Student: The target is an HMA domain-containing protein from unclassified Verrucomicrobiae.

Target sequence: MKAIRLLSLVLTSALSLASLRADEAVAYQVKVPEMKCANCAWSIGEELKKVEHVTEVFVDPKTKVAIFSVDTAEGADEKAVLAAVKEAGYEGSGYAKLKTSFAEAKAALSKS

Starting minibinder sequence: SPEEEEFDAFYRLQDIREAIEKGKIEEAREAFEELKKKVDEDPEKFSDFIKERLDKIEEILAAQ

Computed backbone of the complex, before any changes:
Amino acid sequence: MKAIRLLSLVLTSALSLASLRADEAVAYQVKVPEMKCANCAWSIGEELKKVEHVTEVFVDPKTKVAIFSVDTAEGADEKAVLAAVKEAGYEGSGYAKLKTSFAEAKAALSKS
Amino acid sequence: SPEEEEFDAFYRLQDIREAIEKGKIEEAREAFEELKKKVDEDPEKFSDFIKERLDKIEEILAAQ
């Protein structure tokens, strides 16, 4: 009886915290000025998803940027991010932590 | 404009990919059906890339 009650409380708390934190994940950005098409943007996204700590990716061929979220406070390694973009066939620049959440940054890019 | 519709379709494809990766399969199916309907209504507005990616997503969703 005691163990079951403790397990239920822990489970409920964890679910609440996880949901809140996921909604507020900070975005990172890399610029890819030579990105020209959706196929190019798709390939960049596929390579960025392979980078350690990168969780969500959104690539915008219109504004020629890629944004992503991470599962650590320190972010993803800049050299690994730029290497992923180069593996897709492009040069990345301007790697930066944004001041907005990933959800906010993605919404701003999608609205066009 | 045709360019804006192509970008919108591409944004929707990325949303579908993310939903699949998170295991949100019903959300992905709904978004896929919406996009497929738009493309089927006027397929000449969309690149071969969009159409080929939709076919791949359909295959992935069928395997779920």

Tutor: Every structure and effect here comes from computer prediction, with nothing measured in a lab.

Student: Take F7L/F10Y/R53I. The binder's Phe7 rests on target Pro61 and Lys62, Phe10 on target Ala38, Ala41, Trp42 and Pro61, and Arg53 on target Trp42. What is the expected effect on binding?

Tutor: Likely impaired relative to the start, which we keep. The new side chains retain those partners, and Tyr10 adds a hydrogen bond to the target's Val59 backbone, but binder Gln14 loses its own bond there. That trade may hurt, though no single mutation can be blamed.

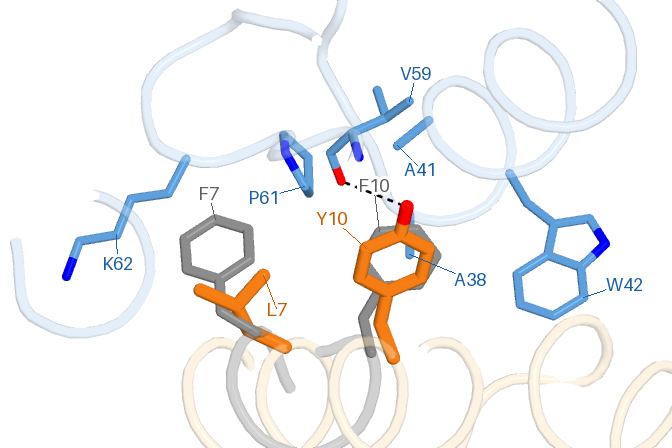
F10Y and F7L near target Ala38, Trp42, Val59, Pro61 and Lys62, with old side chains gray, new ones orange and target residues blue. These views use one predicted model apiece and draw its polar contacts as dashes; a bond that most other predictions lack is treated as absent in the text.

Student: R53N alone replaces the helix 3 arginine lying against target Trp42. Is predicted binding stronger or weaker?

Tutor: Weaker, so the starting design stays. Asn53 hardly reaches the tryptophan, suggesting that a longer side chain is needed to cover its ring from here.

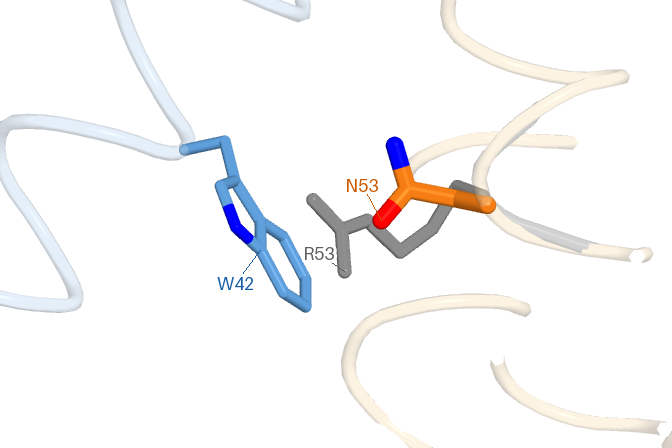
R53N beside target Trp42.

Student: Would E21D strengthen the modelled grip? Glu21, in binder helix 1, packs against and forms a salt bridge with target Lys49, while sitting near the like-charged target Glu46.

Tutor: No, it stays roughly where it was, and we leave the mutation out. Asp21 keeps the salt bridge, losing both the packing and the proximity to Glu46, which may offset each other.

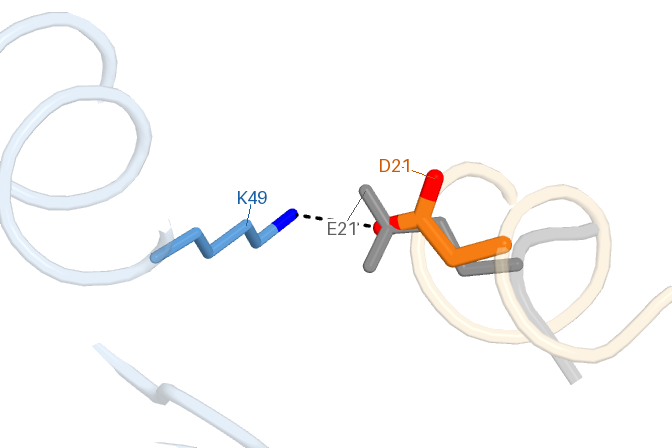
E21D beside target Lys49.

Student: E18K reverses a charge. Binder Glu18 pairs with target Lys49 but lies close to target Glu56. How should binding compare?

Tutor: It is predicted to be comparable, so we keep Glu18. Lys18 packs on Glu56 and forms a salt bridge with it, but approaches target Lys106. With both charges nearby, either sign seems to find a partner and a source of repulsion.

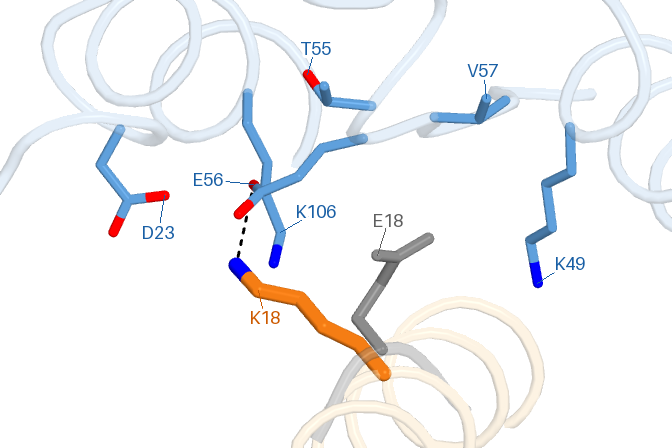
E18K among target Lys49, Glu56 and Lys106.

Student: Binder Arg17 lies against target Trp42, Glu46 and Lys49, attracted by the glutamate and repelled by the lysine. With R17Q, is computed binding stronger or weaker?

Tutor: Stronger, making this the best design so far, and Gln17 carries forward. It packs only on Trp42, while binder Glu18 switches its salt bridge from target Lys49 to Lys106. Relief of the repulsion may outweigh the lost pairing with Glu46, at least in this sequence.

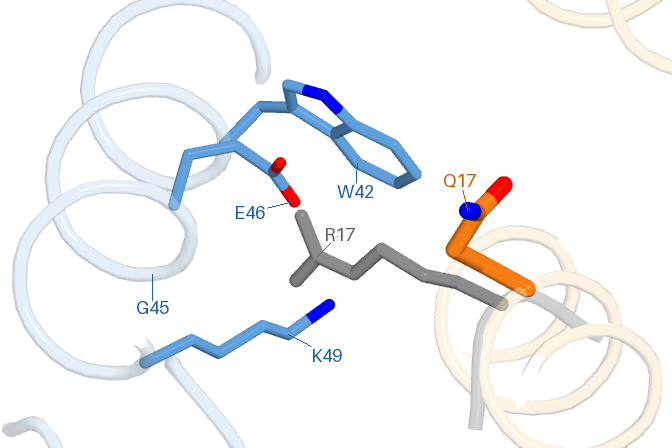
R17Q near target Trp42, Glu46 and Lys49.

Student: Would F7Y/L13M/E21M tighten the predicted hold? The binder's Phe7 sits on target Pro61 and Lys62, Leu13 grazes target Trp42, and Glu21 pairs with target Lys49.

Tutor: No, it loosens it, and the mutant is dropped. Tyr7 keeps the same partners and Met13 settles against Trp42, but Met21 only brushes Lys49. Losing that salt bridge is a possible cause, though the mutations aren't separated.

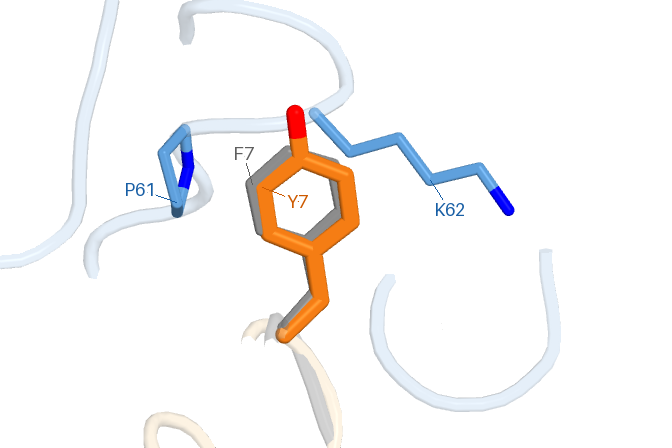
F7Y beside target Pro61 and Lys62.

Student: Now E21D with Gln17 in place, where binder Glu21 still pairs with target Lys49 near target Glu46. What is the forecast?

Tutor: Binding is likely comparable to the best design so far, which stands. Asp21 preserves the salt bridge, although binder Glu18 loses its own with target Lys106. Either acidic side chain apparently serves at position 21.

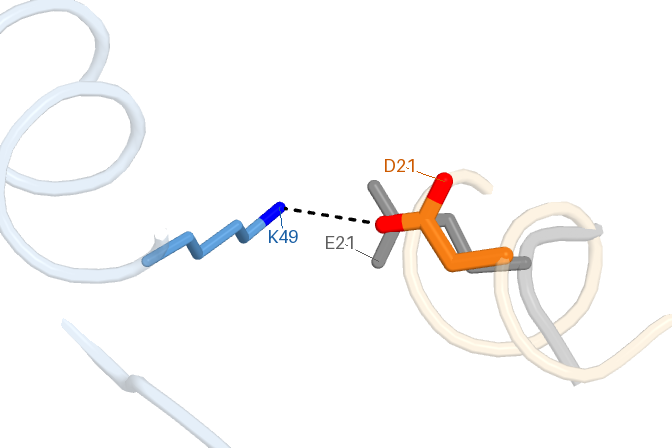
E21D next to target Lys49, with Gln17 in the binder.

Student: Consider F10M/E18N/K22S. Binder Phe10 contacts target Ala38, Ala41, Trp42 and Pro61, while binder Glu18 and Lys22 pair with target Lys106 and Glu56, respectively. Stronger or weaker in the prediction?

Tutor: Neither; about equal, so none is adopted. Met10 keeps its partners except Pro61, and Ser22 has no lasting contact. Asn18 hydrogen-bonds to target Glu56 and the Val57 backbone, perhaps making up for the lost salt bridges.

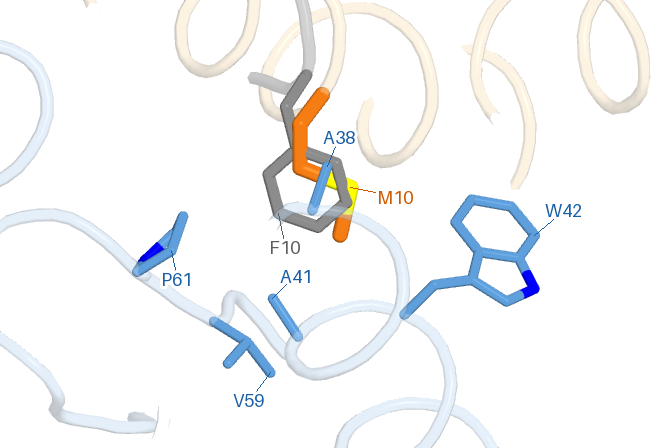
F10M near target Ala38, Ala41, Trp42 and Pro61.

Student: Would E6Y/F10H/E21I improve the expected grip? Binder Glu6 skims target Ala38, Phe10 fills the patch between target Trp42 and Pro61, and Glu21 pairs with target Lys49.

Tutor: No, the predicted grip is far weaker, and we discard the mutant. The binder has no reliable placement, so there are no new contacts to read. A polar histidine may suit that hydrophobic patch poorly, but the other mutations could matter too.

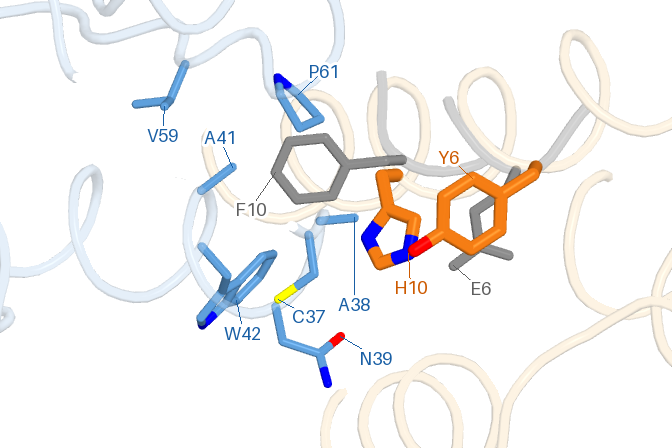
F10H and E6Y with target Ala38, Ala41, Trp42 and Pro61.

Student: F10Y/E18W/E21V changes the binder's phenylalanine in that patch and the glutamates paired with target Lys106 and Lys49. What binding outcome is expected?

Tutor: Likely comparable, so the best design so far is unchanged. Tyr10 keeps the packing and hydrogen-bonds to the target's Val59 backbone. Trp18 spreads over target Lys49, Thr55, Glu56 and Val57, bonding to the Val57 backbone, while Val21 makes no steady contact. The gains may balance the lost salt bridges, so losing the acid at position 21 isn't always costly overall.

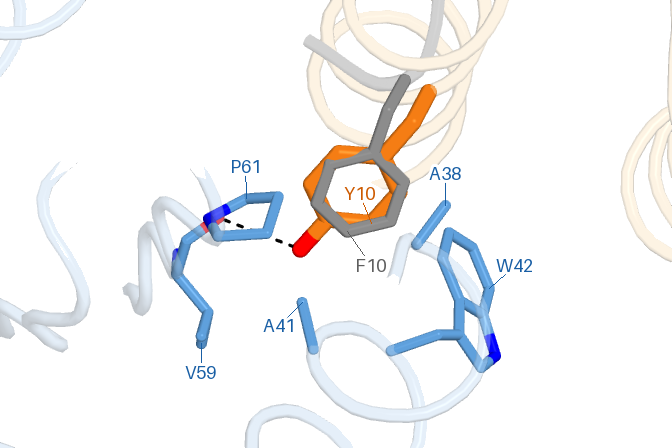
F10Y near target Ala38, Trp42, Val59 and Pro61.

Student: F10V/E18H/F49L again alters binder Phe10, on the patch by target Trp42, and Glu18, paired with target Lys106. It also replaces Phe49 in binder helix 3, which covers target Ala38, Asn39 and Trp42. Is modelled binding stronger or weaker?

Tutor: Much weaker, and nothing is kept. Val10 reaches only Ala38 and Pro61, Leu49 only Asn39, and His18 hydrogen-bonds to target Glu56. Binder positions 10, 14 and 49 all lose their packing on Trp42, so uncovering that ring is a plausible cause.

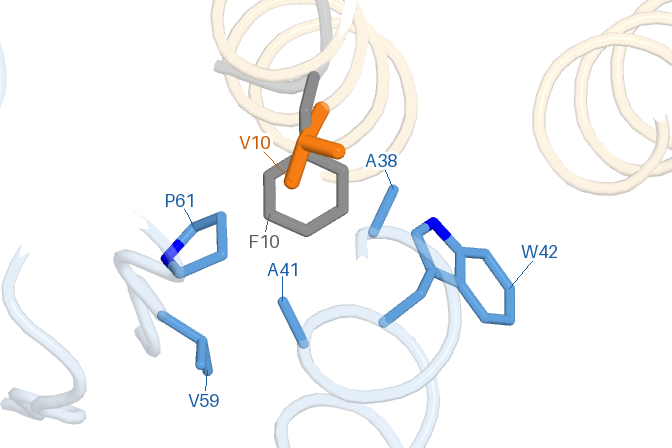
F10V near target Ala38, Ala41, Trp42 and Pro61.

Student: Would F49V by itself strengthen the computed grip? It replaces the binder's ring on target Ala38, Asn39 and Trp42.

Tutor: No, it weakens it greatly, so Phe49 stays. Val49 holds on to Asn39 alone. The small, branched side chain probably cannot span the distance to Ala38 and Trp42.

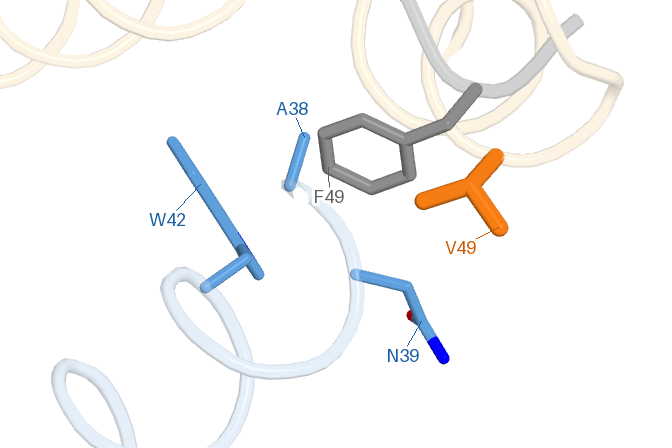
F49V near target Ala38, Asn39 and Trp42.

Student: E30R changes Glu30 in binder helix 2, which has no persistent contact with the target. What is the prediction?

Tutor: Binding is likely comparable, and we retain Glu30. Arg30 doesn't engage the target either, which presumably explains why reversing the charge matters so little.

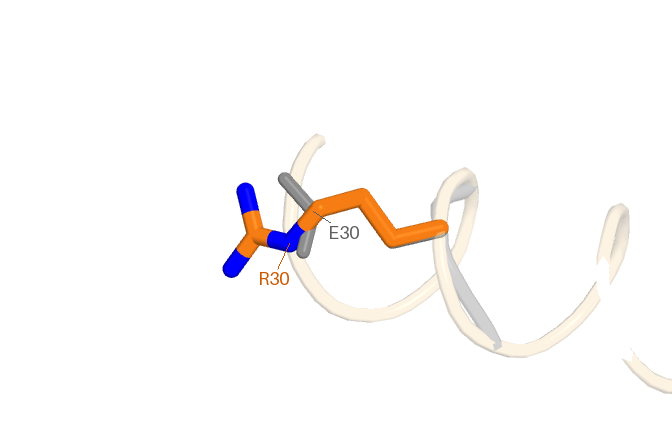
E30R, with no target residue close enough to be drawn.

Student: For Y11Q/L13A/F49L, binder Tyr11 lies on target Phe58, Asp60 and Ser110 and hydrogen-bonds to Asp60. Leu13 brushes target Trp42, and Phe49 covers target Ala38, Asn39 and Trp42. Is expected binding stronger or weaker?

Tutor: Far weaker, so we set it aside. No dependable arrangement of the complex emerges. Removing aromatic rings from separate parts of the interface may leave too little to anchor the binder, but Tyr11's share is unknown.

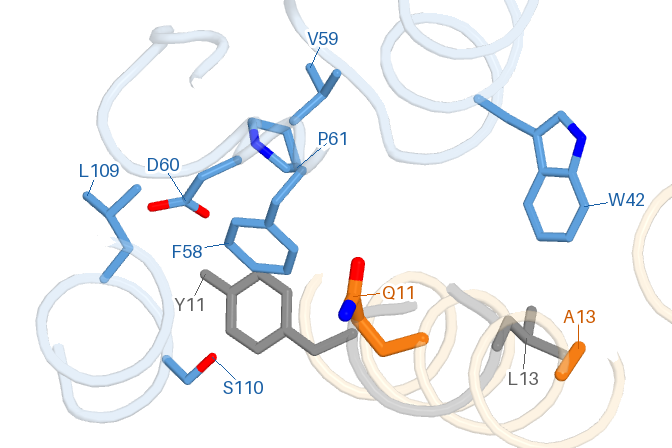
Y11Q and L13A with target Trp42, Phe58, Asp60 and Ser110.

Student: Would Q14M give a firmer predicted grip? Gln14, in binder helix 1, packs on target Trp42 and Phe58 and hydrogen-bonds to the Val59 backbone.

Tutor: No, a much weaker one, and Gln14 remains. Met14 packs against Trp42, Phe58 and Val59, but cannot replace the hydrogen bond. It probably leaves a polar backbone group on the target's strand covered without a partner, a cost that hydrophobic contact doesn't repay.

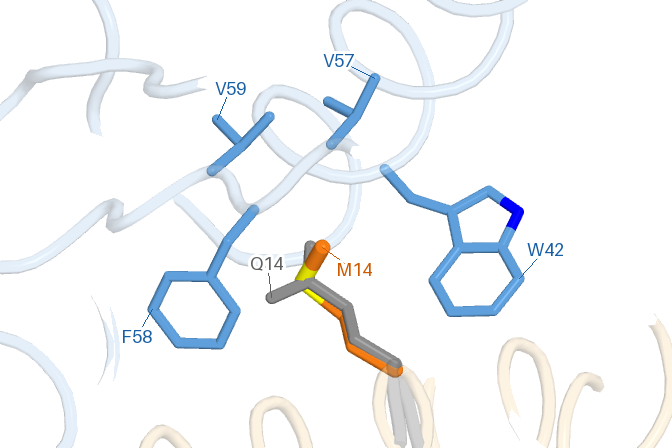
Q14M among target Trp42, Phe58 and Val59.

Student: In F10L/Q17R/R53K, the outgoing binder residues all touch target Trp42, and Phe10 also meets target Ala38, Ala41 and Pro61. How is binding expected to compare?

Tutor: Likely improved. This becomes the best design so far, with all three mutations carried forward. Leu10 keeps its partners except Ala41, and Lys53 stays on Trp42. Arg17 regains its salt bridge with target Glu46, along with the repulsion from Lys49. Binder Glu6 and Leu13 now pack on target Ala38 and Trp42, respectively, hinting at a closer fit of helix 1. No mutation can be credited alone, and since removing Arg17 helped earlier, its value may depend on its neighbors.

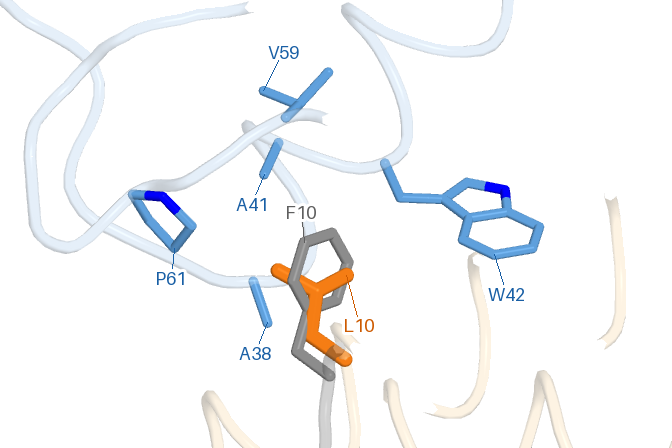
F10L near target Ala38, Ala41, Trp42 and Pro61.

Student: On that design, F49L alone replaces the binder's phenylalanine against target Ala38, Asn39 and Trp42. Is predicted binding stronger or weaker?

Tutor: Far weaker, so we keep Phe49. Leu49 still meets Ala38 and Asn39 but loses Trp42, as valine did. Being hydrophobic seems insufficient without the ring's reach to the tryptophan. This mutation may also account for much of the loss in the earlier mutants containing it.

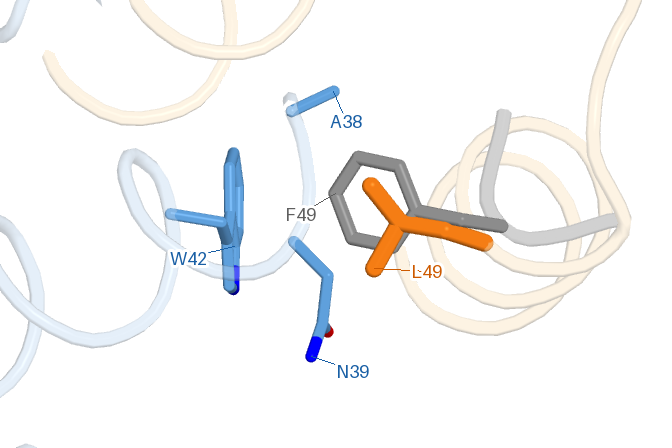
F49L near target Ala38, Asn39 and Trp42.

Student: Which design comes out best overall?

Tutor: The one with F10L/R53K relative to the start, position 17 having returned to arginine. Its modelled interface is confident, and its predicted binding is far better than the starting design's.

Final sequence: SPEEEEFDALYRLQDIREAIEKGKIEEAREAFEELKKKVDEDPEKFSDFIKEKLDKIEEILAAQ

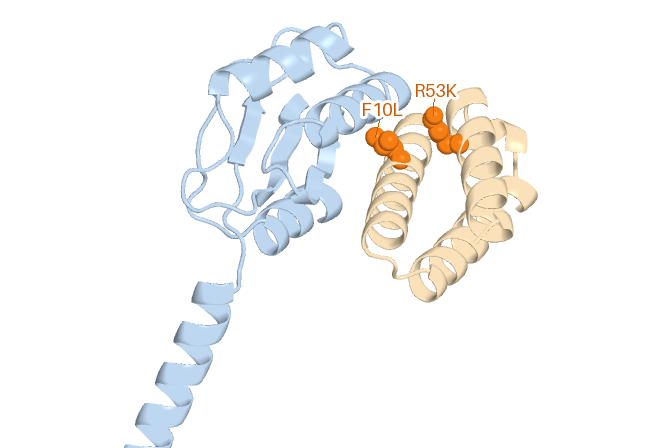
The whole final complex, with the target pale blue, the binder pale orange and side chains differing from the start as orange spheres.

Student: What does this target want from a binder?

Tutor: The predictions favor surrounding the target's Trp42, using binder positions 10, 13, 14, 17, 49 and 53. The clearest preferences are for an aromatic ring at 49 that reaches the tryptophan, and a glutamine at 14 that hydrogen-bonds to the target's Val59 backbone. Position 53 seems to suit a long side chain such as lysine or arginine, and position 10 a sizeable hydrophobic one such as leucine, though it was never changed alone.

The best design also rests Phe7 on target Pro61 and Lys62 and Tyr11 on target Phe58 and Asp60, and pairs Asp15 with target Lys106, but their individual worth is untested. The charged edge at binder positions 17, 18, 21 and 22, facing target Glu46, Lys49 and Glu56, appears more flexible, with gains and losses often balancing.

The predictions argue against smaller aliphatic residues at 49, a short side chain at 53, and trading Gln14's backbone hydrogen bond for hydrophobic packing.